# Mutating a minibinder against a LigA subunit domain protein

The target was the extradiol ring-cleavage dioxygenase LigAB LigA subunit domain-containing protein from unclassified Candidatus Omnitrophota.

Target sequence: MFQNLSDLFQLAQDENFKKFLSHPGVQTLMKDSEFQRAVREKNFIKLMANPEFADLLKDSEVRSALAGMQEKFKKNI

Starting binder sequence: NRKERNLTIRIIKASIRFLNAVRMMPGLSQELLDDIEFIKGDYNKLLKKTKSKPTHSKKEMIDILKLLFIIGIEVLILLFKIHQAMKAAANQ

Computed backbone of the complex, before any changes:
Amino acid sequence: MFQNLSDLFQLAQDENFKKFLSHPGVQTLMKDSEFQRAVREKNFIKLMANPEFADLLKDSEVRSALAGMQEKFKKNI
Amino acid sequence: NRKERNLTIRIIKASIRFLNAVRMMPGLSQELLDDIEFIKGDYNKLLKKTKSKPTHSKKEMIDILKLLFIIGIEVLILLFKIHQAMKAAANQ
Repeated sequence: MFQNLSDLFQLAQDENFKKFLSHPGVQTLMKDSEFQRAVREKNFIKLMANPEFADLLKDSEVRSALAGMQEKFKKNI
Repeated sequence: NRKERNLTIRIIKASIRFLNAVRMMPGLSQELLDDIEFIKGDYNKLLKKTKSKPTHSKKEMIDILKLLFIIGIEVLILLFKIHQAMKAAANQ
């Protein structure tokens, strides 16, 4: 339980986390109101039909960053 | 598929624990705290749905995994907002 706060500080310093959040495509998409609405409404079809989101999921730098973040999350399950 | 169901339950519970830890960060705005509680609500609803049967049909399990994926994106948006807020505070 208390390890989760320490893990949050480690996540903030993680290069994969910084890389993901600073990626221009991520920046643009995370600010997009249509994208945010699709996520909030749980509209899977509209989400997967979004070409910017599809392009982001294919981006090797984004995929690598997400894989690194996922591995860190698995260690804290 | 029982293995997939059980793994999904473990992921949901770990995600809720993670959000509880995030909520303890100092300096979070009320808007961000409200977002955390909203996402926890989404995870709890999905947890109930996943636990409602000892096994799910293939179609049911696919629907559960789609929801798990989307709620994960909600968490990423939350982390982005928190990062932006911390960056703005550091520049003050």

All structures and outcomes here came from computation, and none was measured in an experiment.

## Trial 1: R to E at position 10, V to E at position 22

In the binder's first helix, R10 grazed target I77 and V22 rested against target L8. The double mutant ranked better than the start and became the running best, so both mutations were carried forward.

Neither glutamate held a stable target contact in this model. Binder M25 moved from target L8 to L5, while binder F18 and L28 picked up target D7 and F9, respectively. The gain may have come from better seating along this stretch of the target, but neither mutation could be credited alone.

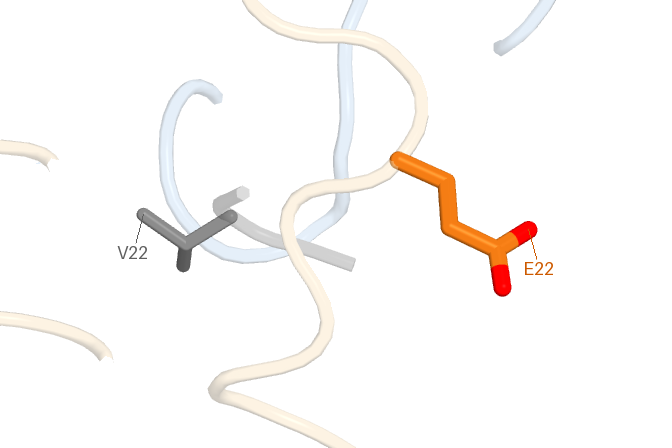
V to E at position 22, with the old binder laid onto the new pose; close-ups show the old side chain gray, the new one orange and target residues blue, though none is near enough here. Each close-up shows one of several predicted models, with close polar atoms joined by dashes; some don't hold up in repeat predictions, and the text doesn't count them.

## Trial 2: D to T at position 35, F to V at position 38

Both residues faced target R40 from the binder's second helix, D35 forming a salt bridge and F38 lying against it. The predicted effect was strongly negative.

Neither replacement kept a lasting contact, and packing against target L5, Q36 and L57 was lost elsewhere. Arginine pairs well with both carboxylates and aromatic rings, so removing both partners probably loosened this edge of the interface.

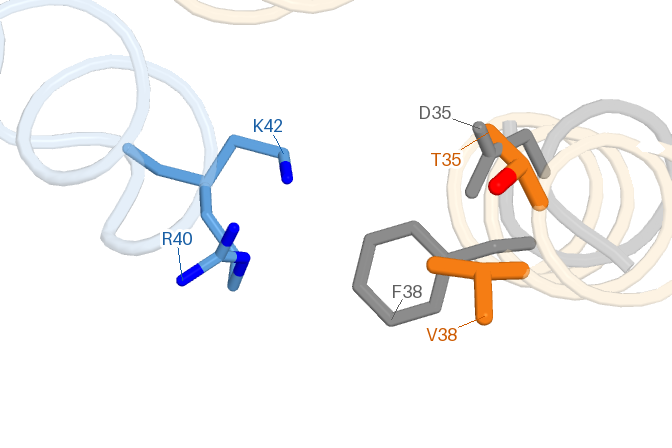
F to V at position 38 and D to T at position 35, with target R40 and K42.

## Trial 3: D to W at position 35, I to D at position 70

Binder D35 paired with target R40, and I70, in the binder's third helix, sat among target V39, K42, F44 and L47. This variant ranked far worse than the running best.

No reliable bound arrangement emerged, leaving no new contacts to inspect. Burying an aspartate in a largely nonpolar patch was a plausible cause, although the missing salt bridge could have contributed.

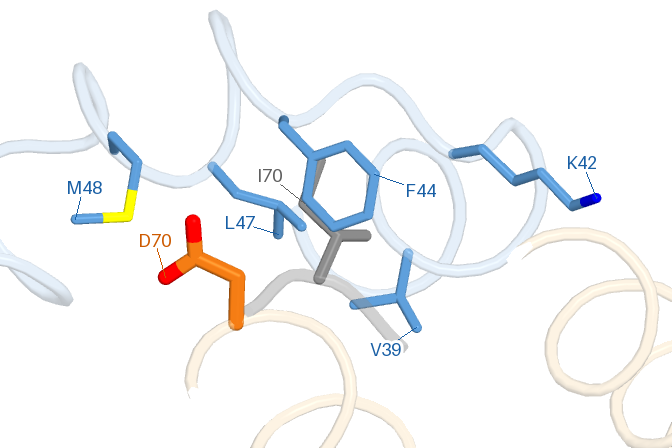
I to D at position 70, with target V39, K42, F44, L47 and M48.

## Trial 4: F to D at position 38, I to Q at position 70

Binder F38 leaned on target R40, while binder I70 occupied the patch around target V39 and F44. By the score, the pair was far inferior.

The binder again could not be placed with confidence. Glutamine is uncharged, so polarity alone may have been unwelcome at position 70, but the simultaneous loss of the ring at 38 left that unproven.

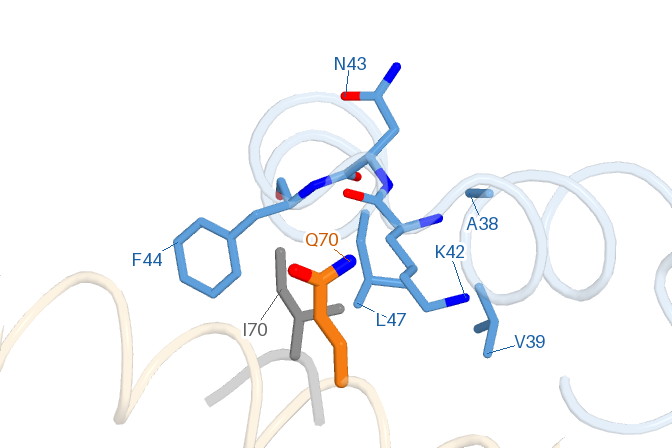
I to Q at position 70, with target residues including V39, K42, F44 and L47.

## Trial 5: R to F at position 23, I to F at position 71

Binder R23 had no consistent target partner, and binder I71 only brushed target K42. The ranking was essentially unchanged, and the running best stayed in place.

Binder F23 found no partner either. Binder F71 settled against target K42 as binder D42 stopped packing there, and binder M24 gained target L5 as binder F69 lost target L57. These exchanges may simply have cancelled out.

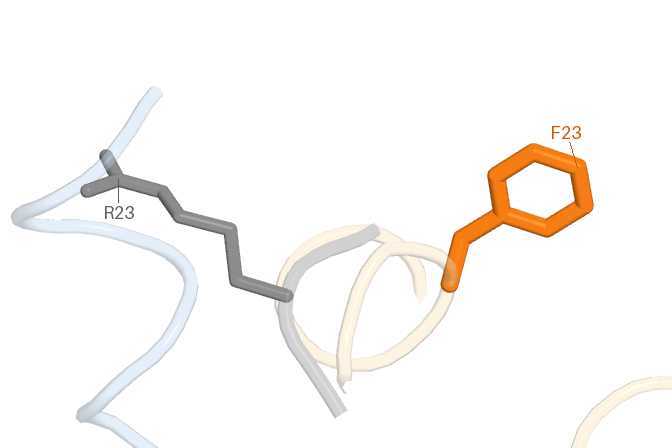
R to F at position 23, with the old binder laid onto the new pose and no target residue near enough to draw.

## Trial 6: L to F at position 67, K to M at position 81

On the binder's third helix, L67 touched target K42 and K81 made no regular contact. The mutant ranked much worse.

Binder F67 still met target K42, and binder M81 skimmed target Q36. However, the binder shifted and gave up the contacts with target L5, D7 and F9 gained in trial 1. The bulkier ring may have pushed it out of position, though the methionine could not be cleared.

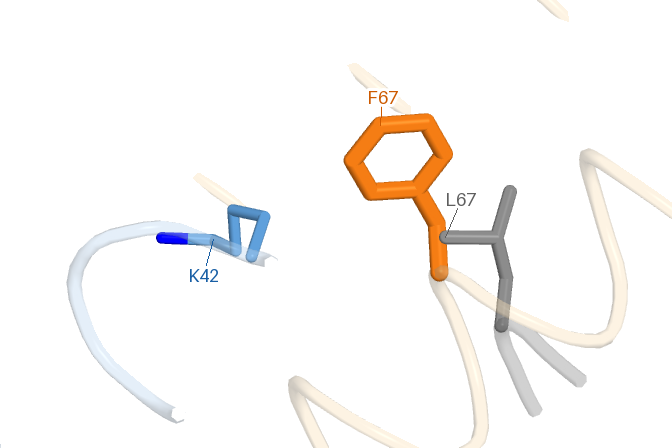
L to F at position 67, with target K42.

## Trial 7: F to Q at position 38, L to F at position 78

Binder F38 lay against target R40, and L78, on the binder's third helix, against target L8. The predicted effect was negative.

Binder F78 retained the contact with target L8, whereas binder Q38 no longer engaged the target. That made the lost aromatic packing on target R40 the more visible explanation, without excluding a poorer fit at 78.

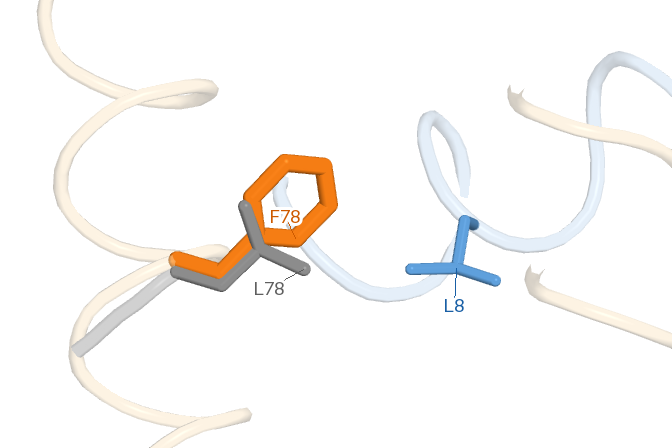
L to F at position 78, with target L8.

## Trial 8: F to Y at position 38, L to E at position 76

Binder F38 contacted target R40, and L76, midway along the binder's third helix, contacted target L66. The result was far inferior to the running best by the score.

The model gave no trustworthy placement. Tyrosine preserves the aromatic ring, whereas glutamate puts a charge where two leucines had met, so position 76 was the likelier cause.

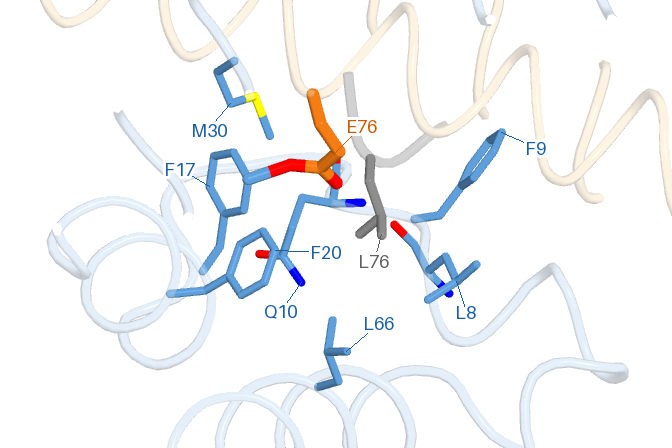
L to E at position 76, with target residues including F17, F20, M30 and L66.

## Trial 9: M to N at position 25, F to Y at position 38

M25, in the loop after the binder's first helix, touched target L5, and binder F38 touched target R40. The predicted effect was about neutral, and neither mutation was kept.

Binder N25 hydrogen-bonded to target S6, and binder Y38 stayed against target R40. Elsewhere, a contact with target F17 appeared and one with target Q36 disappeared. The apparent tolerance of tyrosine strengthened the case against the glutamate in trial 8.

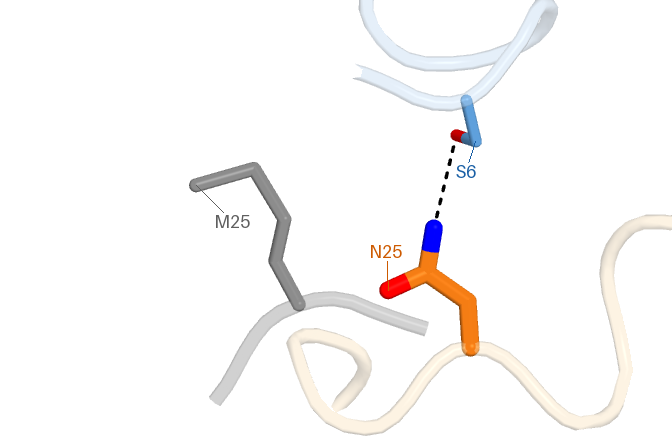
M to N at position 25, with target S6 and the old binder laid onto the new pose.

## Trial 10: F to L at position 80, K to M at position 81

Binder F80 nestled among target L21, Q27, M30 and K31, while its neighbour K81 had no persistent partner. This design ranked far worse.

Its binding geometry could not be predicted reliably. Leucine may have been too small to span the surface the ring had covered. However, M81 had also been present in the poorly ranked trial 6, so the blame remained uncertain.

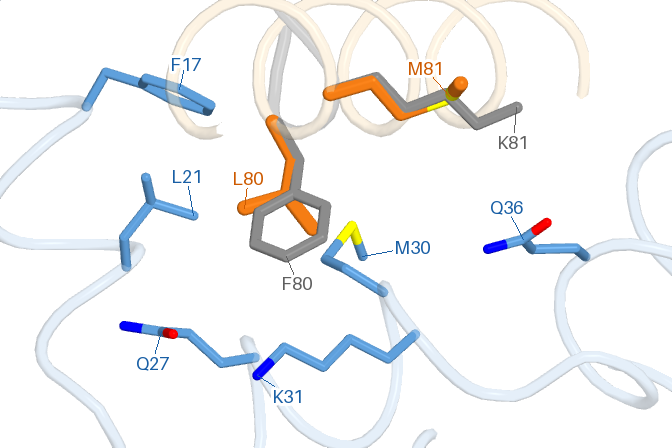
F to L at position 80 and K to M at position 81, laid onto the earlier design's pose, with target F17, L21, Q27, M30, K31 and Q36.

## Trial 11: M to I at position 25, F to M at position 69

Binder M25 met target L5, and F69, on the binder's third helix, met target F44, F53 and L57. The score placed the variant as inferior.

Binder I25 now touched target F9. Binder M69 kept target F44 but exchanged F53 and L57 for M48. A flexible methionine probably suited the target's two phenylalanines less well than a ring did, although the loop mutation may have mattered too.

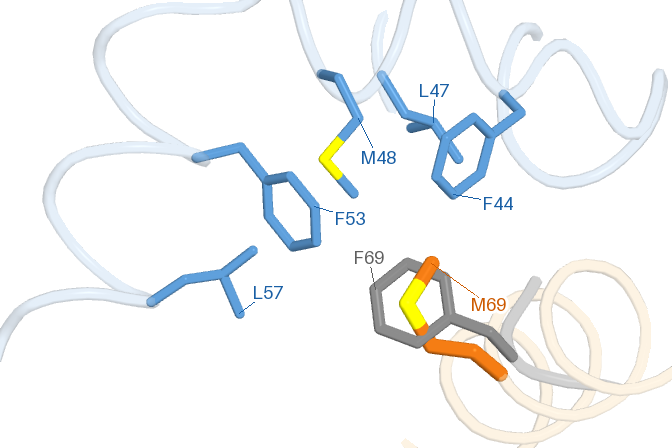
F to M at position 69, with target F44, L47, M48, F53 and L57.

## Trial 12: I to A at position 11, R to T at position 23

Neither I11 nor R23, both in the binder's first helix, was in sustained contact with the target. The predicted effect was positive, and both mutations joined E10 and E22 in the new running best.

The replacements made no stable contacts either, so direct interactions did not explain the gain. In this design's model, binder M25 lay against target S6 instead of L5, and binder E22 engaged target S6, D7 and L8. The smaller side chains may have helped indirectly by letting the helix settle differently.

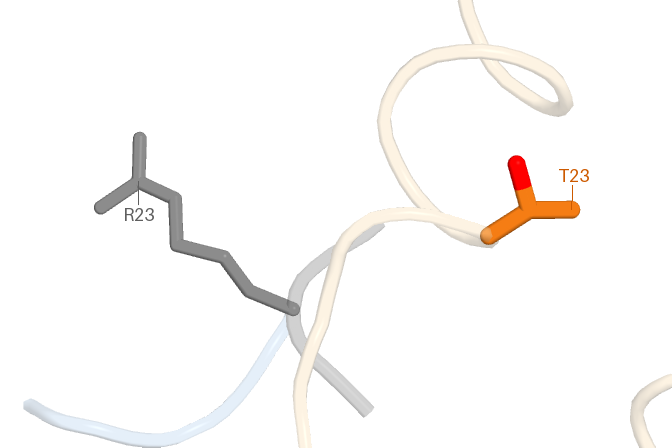
R to T at position 23, with the old binder laid onto the new pose and no target residue within drawing range.

## Trial 13: A to S at position 14, E to K at position 22

Binder A14 rested on target I77. Binder E22 hydrogen-bonded to target S6 and the backbone of D7 and L8, despite the nearby negative charge of D7. The variant ranked worse than the new running best.

Binder K22 touched the same residues without those hydrogen bonds, and binder S14 only grazed target F73. Target D7 and L8 begin a helix, where exposed backbone NH groups generally favor an acceptor such as glutamate. That may have outweighed any attraction between lysine and target D7, though the lost packing at 14 was another candidate.

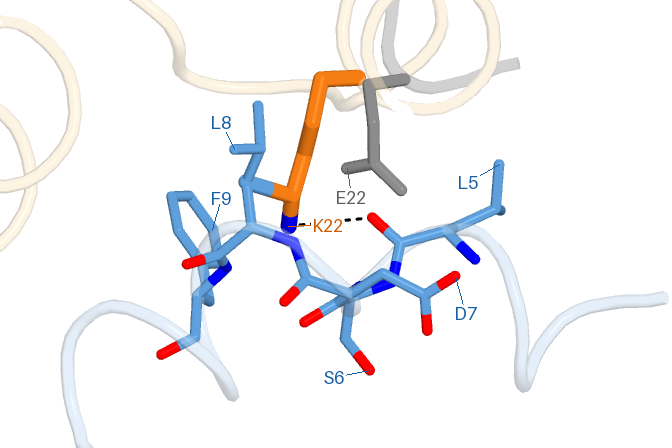
E to K at position 22, with target L5, S6, D7, L8 and F9.

## Trial 14: E to S at position 22, I to M at position 71

Binder E22 capped the target helix at D7 and L8, and binder I71 lightly touched target K42. The predicted effect was large and negative.

Binder M71 made fuller contact with target K42, but binder S22 hardly reached target L8. Binder F18, M25 and L28 also lost target D7, S6 and F9, respectively. Serine can accept hydrogen bonds but was probably too short to substitute here.

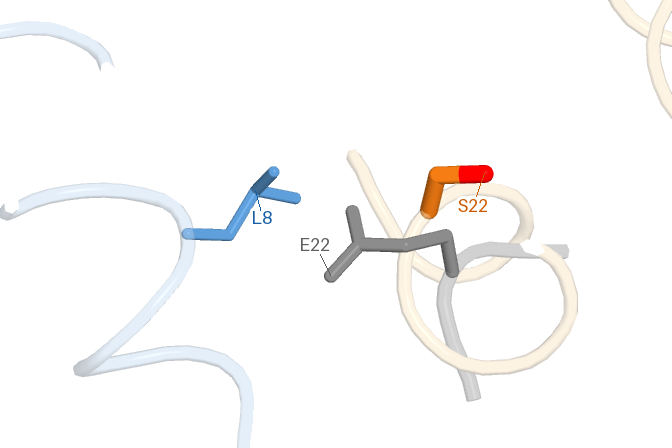
E to S at position 22, with target L8 and the old binder laid onto the new pose.

## Trial 15: E to W at position 22, M to Q at position 25

Binder E22 bonded to the target's S6 to L8 segment, with binder M25 alongside on target S6. The mutant was much inferior by the score.

Both new side chains lay against target L8, while binder F18, L28 and I36 lost target D7, F9 and L8, respectively. Added bulk apparently could not replace the glutamate's hydrogen bonds, though the two mutations were not separated.

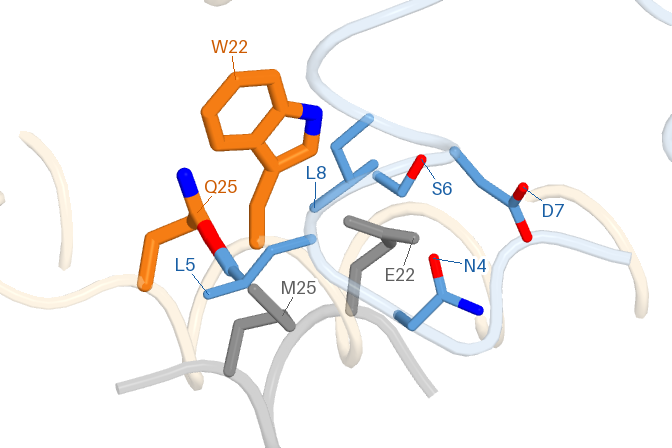
E to W at position 22 and M to Q at position 25, with target N4 through L8.

## Trial 16: E to V at position 22, F to Y at position 80

Binder E22 held the start of the target helix, and binder F80 sat among target L21, Q27, M30 and K31. The combination ranked far worse.

The restored V22 touched only target L8, and the neighbouring contacts gained with target D7 and F9 in trial 1 vanished, which supported a role for the glutamate there. Binder Y80 kept target L21 and M30 but lost Q27 and K31, so its hydroxyl may have added a penalty.

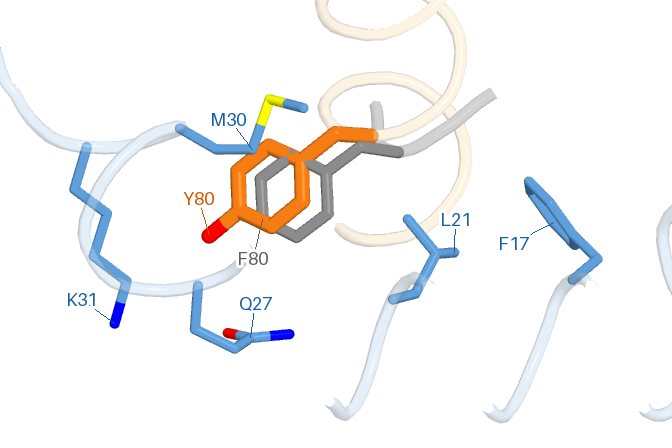
F to Y at position 80, with target F17, L21, Q27, M30 and K31.

## Trial 17: F to Y at position 38, I to L at position 73

Binder F38 adjoined target R40, and I73, on the binder's third helix, met target F35, V39 and F53. The variant was roughly level with the running best and was not adopted.

Binder Y38 again preserved the contact with target R40. Binder L73 kept target V39 and F53 but not F35, suggesting some latitude in shape for a nonpolar side chain of this size.

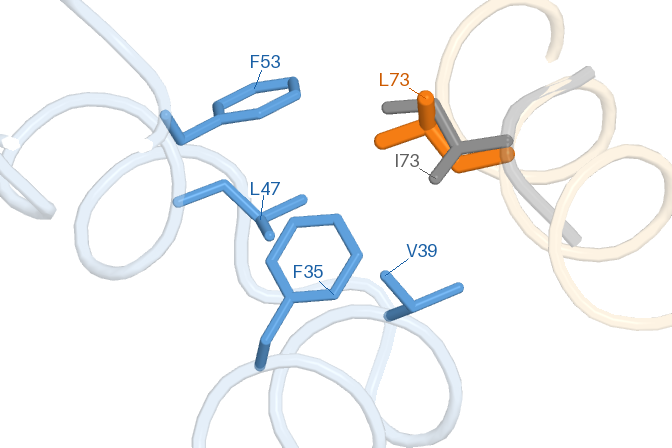
I to L at position 73, with target F35, V39, L47 and F53.

## Trial 18: L to M at position 79, Q to L at position 84

Binder L79 fitted against target L8, L11, A12 and F17, while binder Q84 skirted target Q27 and K31. Together the mutations ranked worse.

Binder M79 kept target L11 and F17 and reached M69, but let go of L8 and A12. Binder L84 made only a glancing contact with target K31. Branched leucine probably filled the site at 79 better, although that mutation was not tested alone.

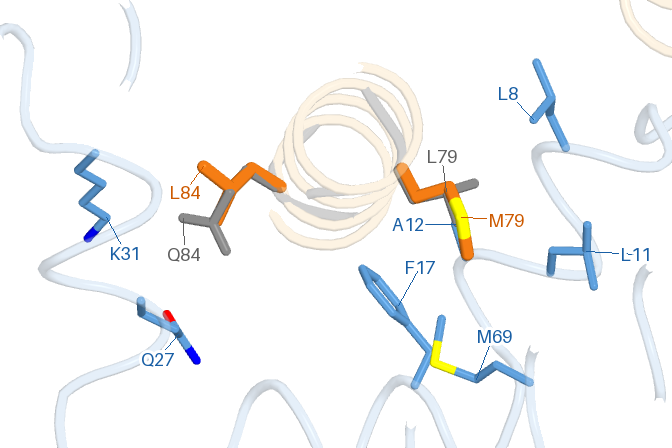
L to M at position 79 and Q to L at position 84, with target L8, L11, A12, F17, Q27, K31 and M69.

## Trial 19: V to A at position 75, F to W at position 80

Binder V75 was in marginal contact with target F73, and binder F80 occupied its site between target L21, Q27, M30 and K31. The predicted effect was sharply negative.

Binder A75 had no stable partner, and binder W80 lost target Q27. Binder E74 gained a salt bridge to target R40, but binder E22 lost its hydrogen bonds to target S6 and D7. The larger ring, the smaller residue at 75, or both may have tilted the binder enough to disturb that cap.

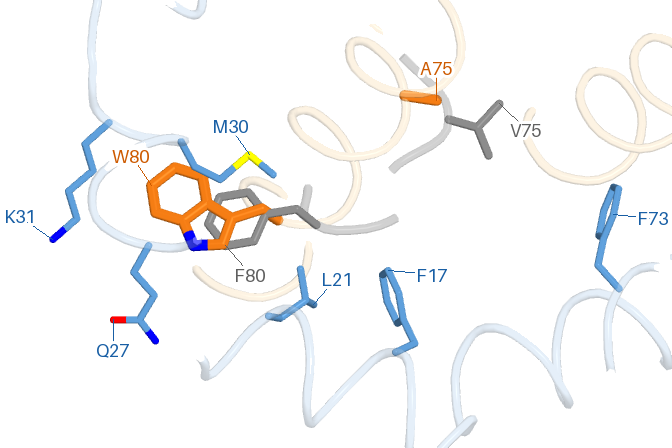
F to W at position 80 and V to A at position 75, with target F17, L21, Q27, M30, K31 and F73.

## The final design and what the predictions favored

The best design overall came from trial 12. It carried R to E at position 10, I to A at position 11, V to E at position 22 and R to T at position 23. It ranked far better than the start and had a confidently predicted interface.

Final sequence: NRKERNLTIEAIKASIRFLNAETMMPGLSQELLDDIEFIKGDYNKLLKKTKSKPTHSKKEMIDILKLLFIIGIEVLILLFKIHQAMKAAANQ

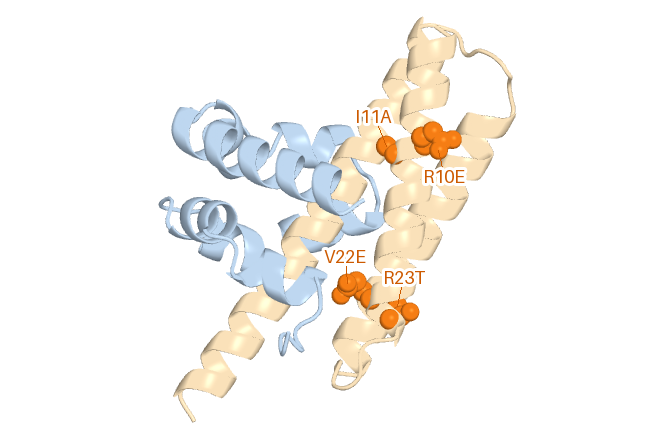
The whole final complex, with the target pale blue, the binder pale orange and side chains that differ from the start as orange spheres.

The predictions favored a closely fitted nonpolar face on the binder's third helix: phenylalanine at 69 and 80, isoleucine at 70, isoleucine or leucine at 73, and leucine at 76 and 79. Along the edge, they favored phenylalanine or tyrosine at 38 against target R40, and the best design retained binder D42 and E74 as salt-bridge partners for target K42. At binder position 22 they favored glutamate, apparently for its ability to reach and accept hydrogen bonds from target S6 and the backbone of D7 and L8.

Because mutations came in pairs, these preferences remained inferences. The predictions argued against polar or charged residues at 70, a charge at 76, removing the ring at 38, resizing F80, and replacing E22 merely because a like charge lay nearby.